User: The target is a SIR2-like domain-containing protein from Streptomyces.

Target sequence: MTYGAELVDDADPDPVRQRYREDHSWPARLGEFLDADRVVNDAVISGSNDRIVRTTIDWLAEHCEDAEKGHLLIVIGWSGAMRREFYVDGEFRQVIPYQPHQHPDLQRLIDVYREVAWNDQECGARLITQVLSLQSFLCLYRIPYLFFDAIESSFDTLGRAGLADSGSAKMVDRSRFYRFGDADGSMADVLRASGTEWKGRHPAEDGHETWAHKLAAHVASERLLRRPTSASVAAPSGPAFSRRRAFRSANRDFLYP

Starting minibinder: SMTEEEKRQLEARPVDAQIAEVERQIAAVPAGSPRSYELVARLKALRKQARPILDNEIILYVA

A model of the two together, with the target as the first chain:
């Protein structure tokens, strides 16, 4: 969803075609609606929620000066709760338990996981833990954010786990989680109901535009992205990121100047 | 779209007050409506006018 899969051939190495995908994906469109100076899209095909939490925190730690000096908005499309990552042969590998994996040792792990440990209770508990963990981290550092469900609604995932009315579910900030607790509230659900076009299993350009606009309207109505006045340009009062290491900006701003 | 009188009253205000008013109007209309698209476009134009010096860049990180 967030990667902009199937807008072009995902395997095509042509930089012009990959630029088209990036420019027509909802993150680029949201950047236009928000008048963002930079858009960083960290999504990958088949990415797990495990990866989302890990790489978002890693990015924030690496770019702490940008987070302290500018107006940062973090937007997370939570993926399928069954997706996992494992550190195998020196790298983090993404896993969808009902799909084959090309790594033989990881395929053996998947077979056991699918039979023994993959269930609704585990998926729901892990999802709500990840949501609250990232929410708490972003709140601690006063970083503006918006969550949504990219594929399946968290209402359904938590409902199947018996967690929909749990104390943990009640701790989710609903002003910062688009349609949390709504059946049919995921991006996939909303776009299927909107009648926008699909390219295979992913939204087309009109679906991406529509989704970006819905998120932009939510950001505005809930006032999630606040601009400091000239009199109030000060560092957040929460715990600061370390300043002892020079962070070098990796240029991941691939869409706009 | 806003009426001509509403536009004149809004434009007389400091840019920060204009932004706040447009945000209130966005909250009052359905997301995805033609009115919502007009208001979001107006909000973008106002934020461009209000943008502080380059050290206050807007960064969107998505995952």
């Amino acid at each position: 969803m967030t990667y902009g899969a199937e807008l072009v051939d995902d395997a095509d190495p042509d930089p012009v075609r990959q630029r088209y995908r990036e420019d027509h994906s909802w993150p680029a469109r949201l950047g236009e609606f928000l008048d963002a100076d930079r858009v960083v899209n960290d999504a990958v095909i088949s990415g797990s929620n495990d990866r989302i939490v890990r790489t978002t925190i890693d990015w924030l730690a690496e770019h702490c000066e940008d987070a302290e000096k500018g107006h940062l908005l973090i937007v997370i499309g939570w993926s399928g709760a069954m997706r996992r990552e494992f550190y195998v042969d020196g790298e983090f590998r993404q896993v969808i338990p009902y799909q084959p994996h090309q790594h033989p040792d990881l395929q053996r792990l998947i077979d056991v996981y699918r039979e023994v440990a993959w269930n609704d209770q585990e998926c729901g508990a892990r999802l709500i833990t990840q949501v609250l963990s990232l929410q708490s981290f972003l709140c601690l550092y006063r970083i503006p954010y918006l969550f949504f469900d990219a594929i399946e609604s968290s209402f359904d995932t938590l409902g199947r786990a018996g967690l929909a009315d749990s104390g943990s579910a009640k701790m989710v900030d609903r002003s910062r989680f688009y349609r949390f607790g709504d059946a049919d509230g995921s991006m996939a659900d909303v776009l299927r109901a909107s009648g926008t076009e699909w390219k295979g299993r992913h939204p087309a350009e009109d679906g991406h535009e529509t989704w970006a606009h819905k998120l932009a309207a939510h950001v505005a109505s809930e006032r999630l992205l606040r601009r400091p006045t000239s009199a109030s340009v000060a560092a957040p009062s929460g715990p600061a990121f370390s300043r002892r290491r020079a962070f070098r900006s990796a240029n991941r701003d691939f869409l706009y100047p | 779209s806003m009426t001509e009188e509403e536009k004149r009253q809004l434009e007389a205000r400091p840019v920060d007050a204009q932004i706040a008013e447009v945000e209130r109007q966005i909250a009052a209309v359905p997301a995805g409506s033609p009115r919502s698209y007009e208001l979001v476009a107006r909000l973008k134009a106002l934020r461009k006018q209000a943008r502080p010096i380059l050290d206050n860049e807007i960064i969107l990180y998505v995952a």

Advisor: All structures and binding outcomes here are predicted rather than measured.

User: What does E23I/K44R/Y61F/V62L do? Glu23 and Lys44 form salt bridges with target Arg223 and Glu32, Tyr61 hydrogen-bonds to target Asp42, and Val62 touches target Trp26.

Advisor: Predicted binding is essentially unchanged, so the start remains the running best. Ile23 loses its salt bridge and Phe61 its side-chain hydrogen bond, while Arg44 adds a bridge to target Asp35 and Leu62 reaches target Val75. Gains and losses may cancel.

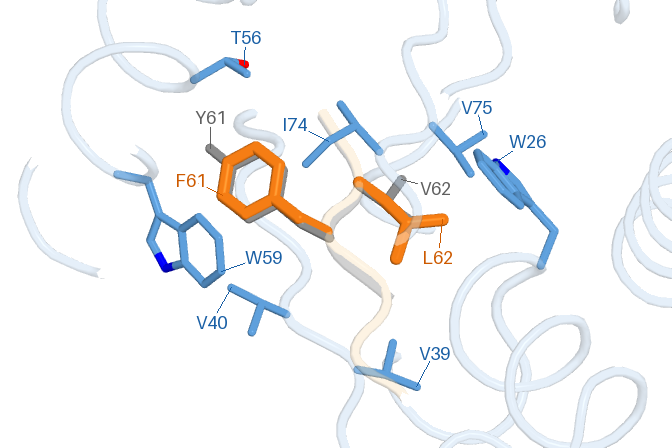
Y61F/V62L near target Trp26, Trp59 and Val75, with old side chains gray, new ones orange and target residues blue. Each close-up shows one of several predicted models, with close polar atoms joined by dashes; the text goes by what most predictions agree on, which may be fewer bonds.

User: And Y37E? Tyr37, in the second helix, rests against target His213.

Advisor: It is predicted to be neutral and is not kept. Glu37 makes no lasting contact, suggesting the tyrosine contributes little.

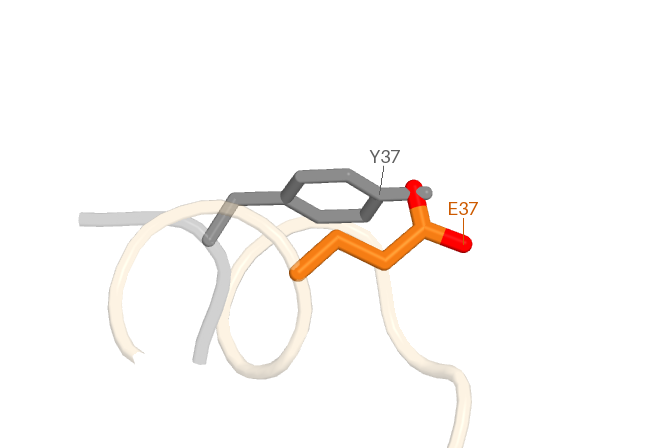
Y37E, with the old binder overlaid on the new pose and no target residue close enough to draw.

User: What about Y37R/V40L? Both positions touch target His213, and Val40 also meets target Phe33.

Advisor: Predicted affinity rises sharply, making this the running best. Arg37 forms a salt bridge with target Glu209 and hydrogen-bonds to His213. Leu40 contacts target Phe33, Ala216 and Ala217. Complementary charge and fuller hydrophobic packing could both help.

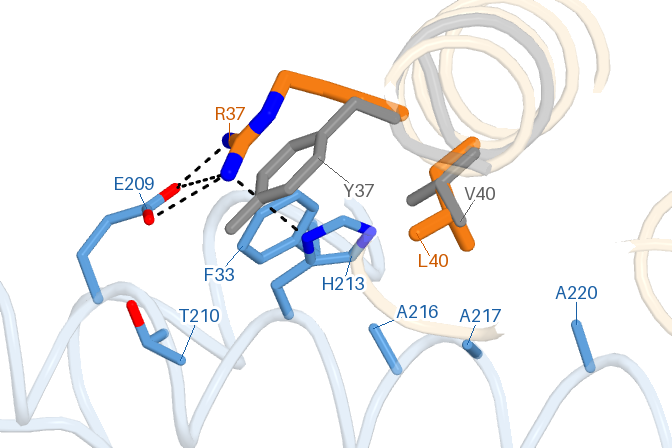
Y37R/V40L near target Phe33, Glu209, His213, Ala216 and Ala217.

User: How does D16Q/A20K/A31E/I59V fare? Asp16 has no stable contact, Ala20 grazes target Arg223, Ala31 grazes target Lys214 and Ala217, and Ile59 touches target Arg38, Asp66 and Leu72.

Advisor: This is expected to be a stronger binder and becomes the running best. Lys20 makes a backbone hydrogen bond with Arg223 despite their like charges, Glu31 hydrogen-bonds to target Tyr178, and Val59 trades Asp66 for target Trp59. Gln16 stays unengaged. The new hydrogen bonds may help, but no mutation is isolated.

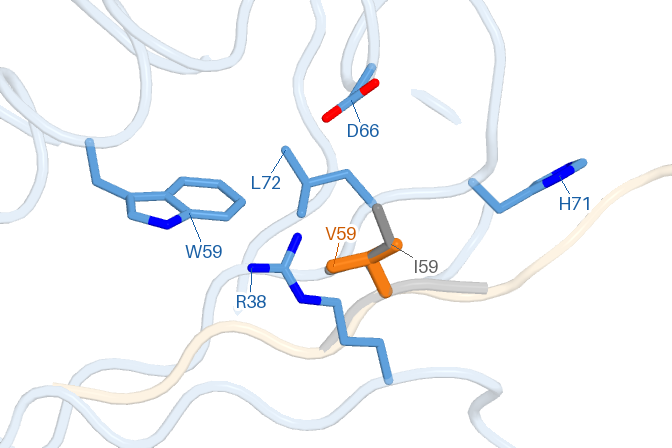
I59V near target Arg38, Trp59, Asp66 and Leu72.

User: What happens with L40N? Leu40 lies against target Phe33, His213, Ala216 and Ala217.

Advisor: It is predicted to be strongly deleterious and is dropped. Asn40 loses those contacts and the binder shifts. A polar amide probably suits this largely hydrophobic patch poorly.

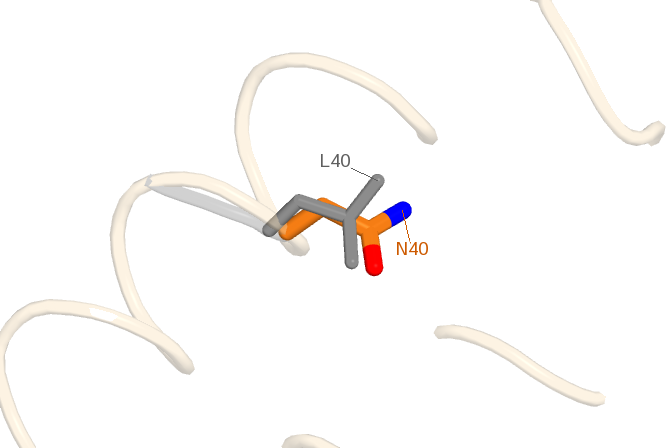
L40N, with the old binder overlaid on the new pose and no target residue close enough to draw.

User: And P52A? Pro52, in the second helix, has no persistent target contact.

Advisor: Predicted binding is improved, and this becomes the running best. Ala52 makes no contact either, but Gln16 now engages target Phe254 and Leu255, and Lys20 meets target Tyr256. Proline lacks the backbone NH a helix uses, so replacing it may help indirectly by relaxing the binder's shape.

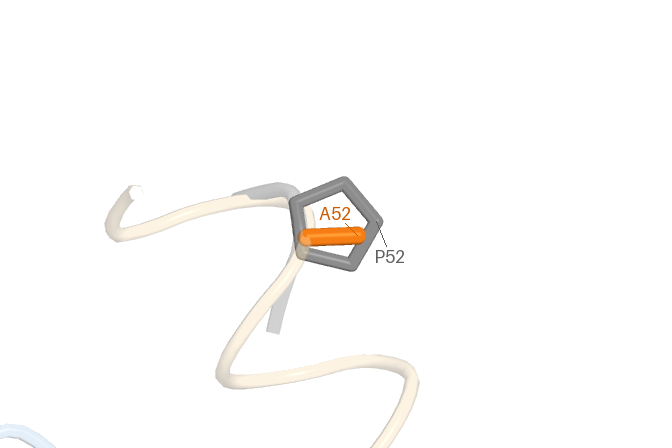
P52A, with no target residue close enough to draw.

User: What about Q16R? Gln16 hydrogen-bonds to the backbone of target Phe254 and touches target Leu255 and Pro257.

Advisor: Predicted affinity holds steady, so Gln16 stays. Arg16 keeps the packing and bonds to Leu255's backbone instead. Either long polar side chain seems adequate.

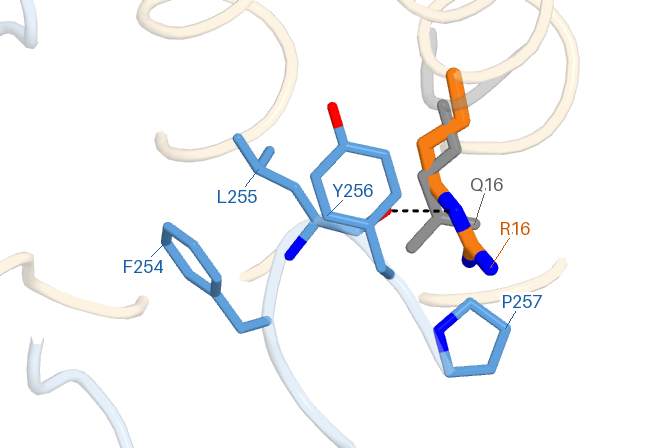
Q16R near target Phe254, Leu255 and Pro257.

User: How about R37E/L40E/N56E/A63V? Arg37 pairs with target Glu209, Leu40 covers target Phe33, Asn56 hydrogen-bonds to target Arg252, and Ala63's backbone pairs with target Val75 and Gly77.

Advisor: The variant is expected to be a much weaker binder and is discarded. Glu37 and Glu40 disengage, Glu56 only skims target Lys69 and His71, and Val63 adds contact with target Asp42 and Ile52. Charge at the hydrophobic position 40 is a likely culprit, though the other mutations may contribute.

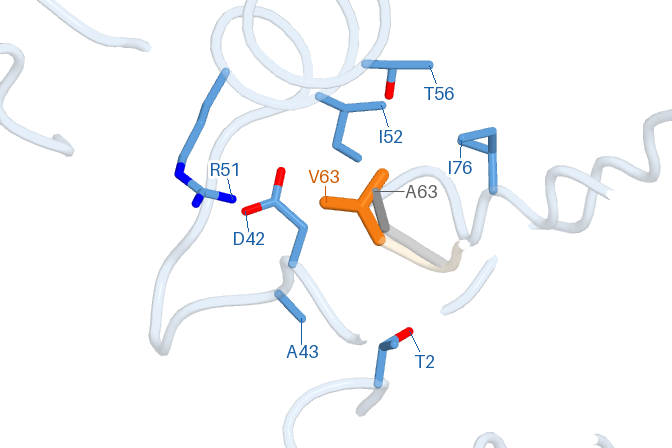
A63V near target Asp42 and Ile52.

User: What does V62S do? Val62 touches target Thr2, Trp26 and Pro27, and its backbone pairs with target Val40 and Asp42.

Advisor: It is predicted to be neutral, so Val62 remains. Ser62 loses Thr2 but keeps the rest and adds a hydrogen bond to target Val40's backbone. Strand pairing may matter more here than side-chain identity.

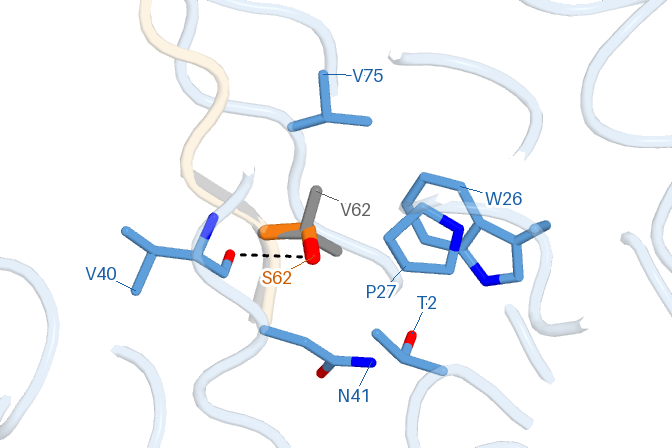
V62S near target Trp26, Pro27 and Val40.

User: And E23M/E57D? Glu23 forms a salt bridge with target Arg223 and a hydrogen bond with target Tyr256, while Glu57 lies against target Asp37.

Advisor: Predicted affinity falls steeply, and neither is kept. Met23 has no stable contact, and Asp57 puts its negative charge near Asp37. Either could be responsible. Ile23 was tolerated in an earlier combination, before the Tyr256 contact appeared, so the salt bridge is not always needed.

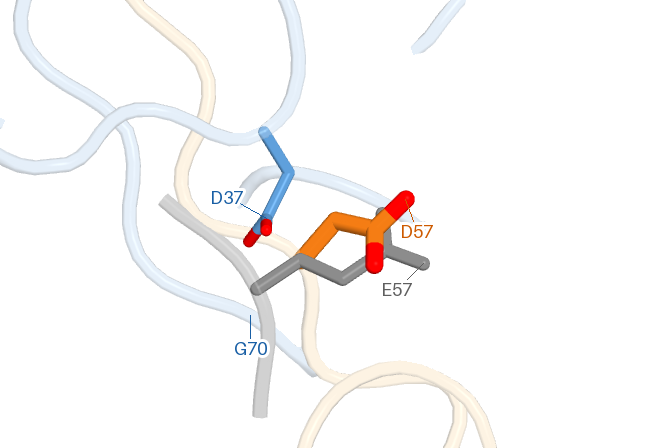
E57D near target Asp37 and Gly70.

User: What about E5R/R37A/L43Y/Y61G? Glu5 has no lasting contact, Arg37 pairs with target Glu209, Leu43 brushes target Ala220, and Tyr61 lies against target Val40, Thr56, Trp59 and Ile74.

Advisor: Predicted binding is reduced, so the running best stands. Arg5 stays unengaged and Tyr43 rests on Ala220, but Ala37 loses the salt bridge and Gly61 retains only backbone pairing. Those two truncations plausibly explain the decline.

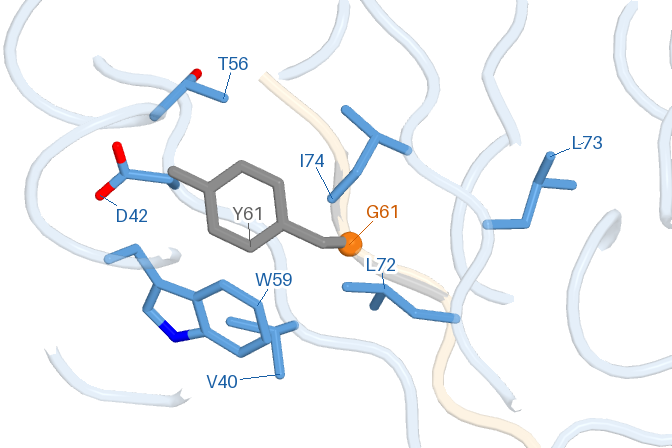
Y61G near target Val40, Thr56, Trp59 and Ile74.

User: How does E23W/R47Y/K48E/Y61L fare? Glu23 and Lys48 form salt bridges with target Arg223 and Asp35, Arg47 touches target Leu255, and Tyr61 contacts target Trp59 and its neighbours.

Advisor: It is predicted to be severely deleterious and is set aside. No reliable binding pose emerges, so contacts cannot explain the result. Repulsion between Glu48 and target Asp35 is only one possibility.

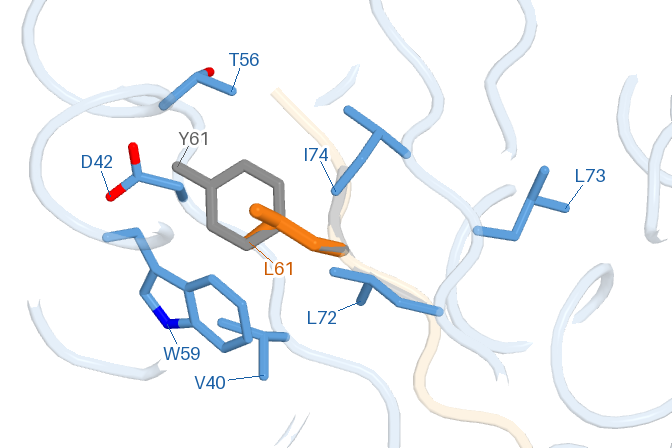
Y61L near target Val40, Thr56, Trp59 and Ile74.

User: And L40E/A63V? Leu40 contacts target Phe33, Ala216 and Ala217, while Ala63 pairs through its backbone with target Val75 and Gly77.

Advisor: Predicted binding is greatly reduced, and the pair is dropped. Val63 again reaches target Asp42 and Ile52, but Glu40 disengages and the binder shifts. The resemblance to L40N points toward losing leucine as the cause.

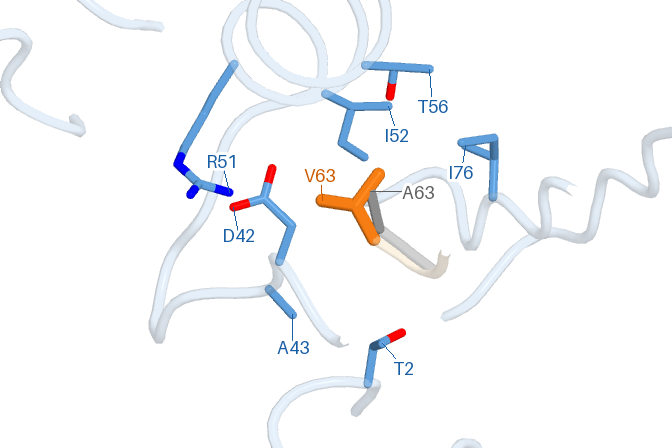
A63V near target Asp42, Ile52 and Ile76.

User: What about G32N/A63I? Gly32, in a loop, grazes target His213, and Ala63 makes only backbone bonds.

Advisor: Together they are predicted to be neutral and are not carried forward. Asn32 hydrogen-bonds to His213, and Ile63 touches target Asp42 and Ile52, without net benefit. A branched residue apparently fits at 63, further implicating Glu40 in the previous variant.

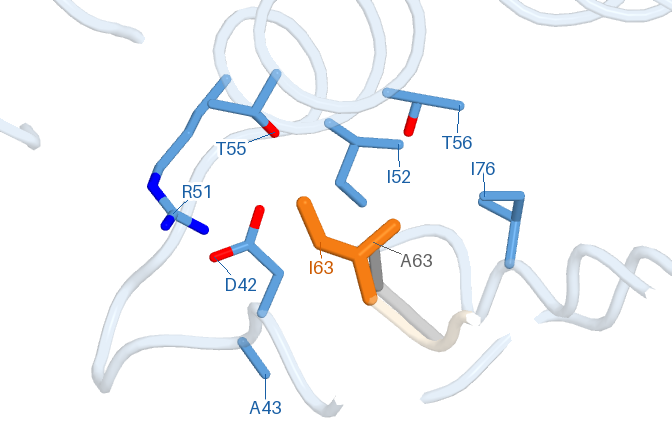
A63I near target Asp42, Ile52 and Ile76.

User: What happens with L40A, at the position facing target Phe33, Ala216 and Ala217?

Advisor: Predicted affinity falls a long way, so Leu40 stays. Ala40 loses the contacts and the binder shifts. Being nonpolar seems insufficient without the bulk to reach the patch.

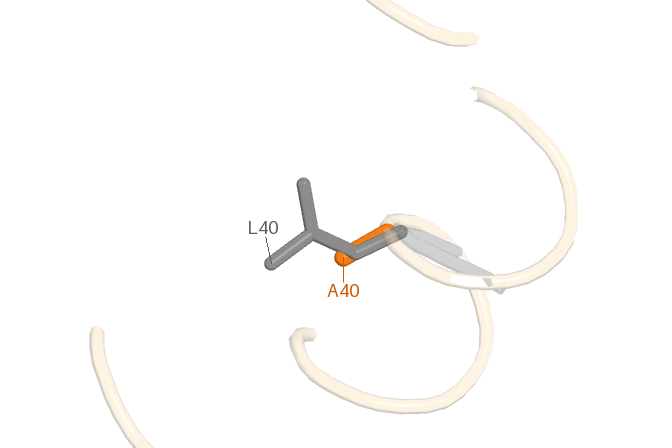
L40A, with the old binder overlaid on the new pose and no target residue close enough to draw.

User: And E5T/R24D/E57Q/A63M? Glu5 is unengaged, Arg24 skims target Arg223, Glu57 touches target Asp37, and Ala63 pairs through its backbone.

Advisor: Predicted binding is about the same, leaving the running best in place. Thr5 stays unengaged, Asp24 forms a salt bridge with Arg223, Gln57 keeps its contacts, and Met63 reaches target Arg51, Ile52 and Ile76. The contacts do not explain why these additions bring no gain.

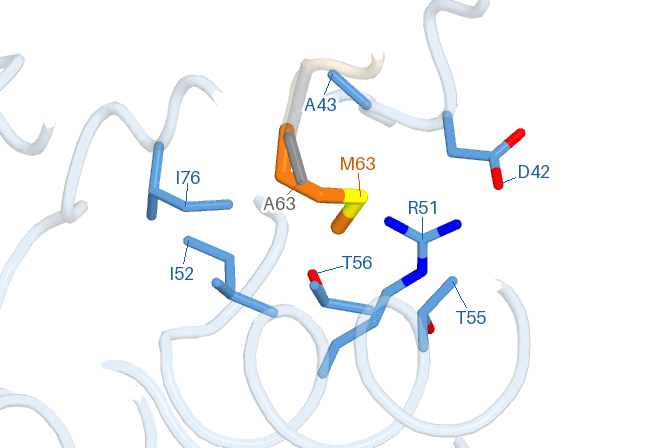
A63M near target Asp42, Arg51, Ile52 and Ile76.

User: Which design is best overall, and what does this target want?

Advisor: The best carries D16Q/A20K/A31E/Y37R/V40L/P52A/I59V and is expected to be a far stronger binder than the start, with a confidently modelled interface.

Final sequence: SMTEEEKRQLEARPVQAQIKEVERQIAAVPEGSPRSRELLARLKALRKQARAILDNEIVLYVA

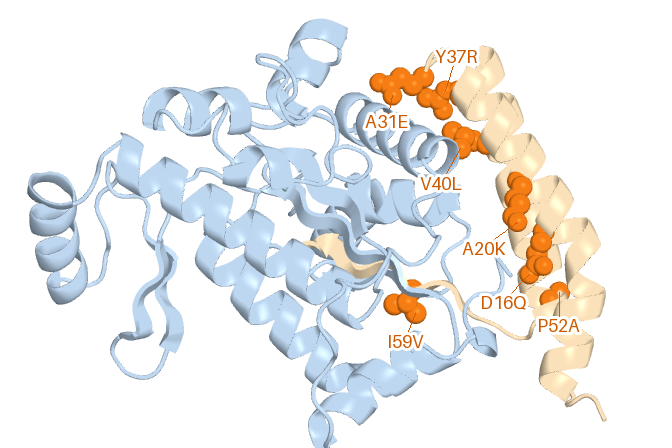
The final complex, with the target pale blue, the binder pale orange and side chains differing from the start as orange spheres.

The predictions favor a binder strand, residues 57 to 63, paired between the target strands containing Val40 and Leu73. Its Leu60 and aromatic residue 61 supply hydrophobic packing, while positions 62 and 63 appear tolerant.

On the helices, the clearest predicted preference is a sizeable hydrophobic residue, leucine, at 40, facing target Phe33, Ala216 and Ala217. Alanine is preferred over proline at 52. With evidence only from combined mutations, the predictions also favor Arg37 near target Glu209, Glu23 near target Arg223, Lys48 near target Asp35, and Lys20 and Glu31 for added polar contacts. Glutamine or arginine serves at 16.

They argue against tiny, polar or charged residues at 40 and, more tentatively, against glycine at 61, aspartate at 57 and reversing the charge at 48.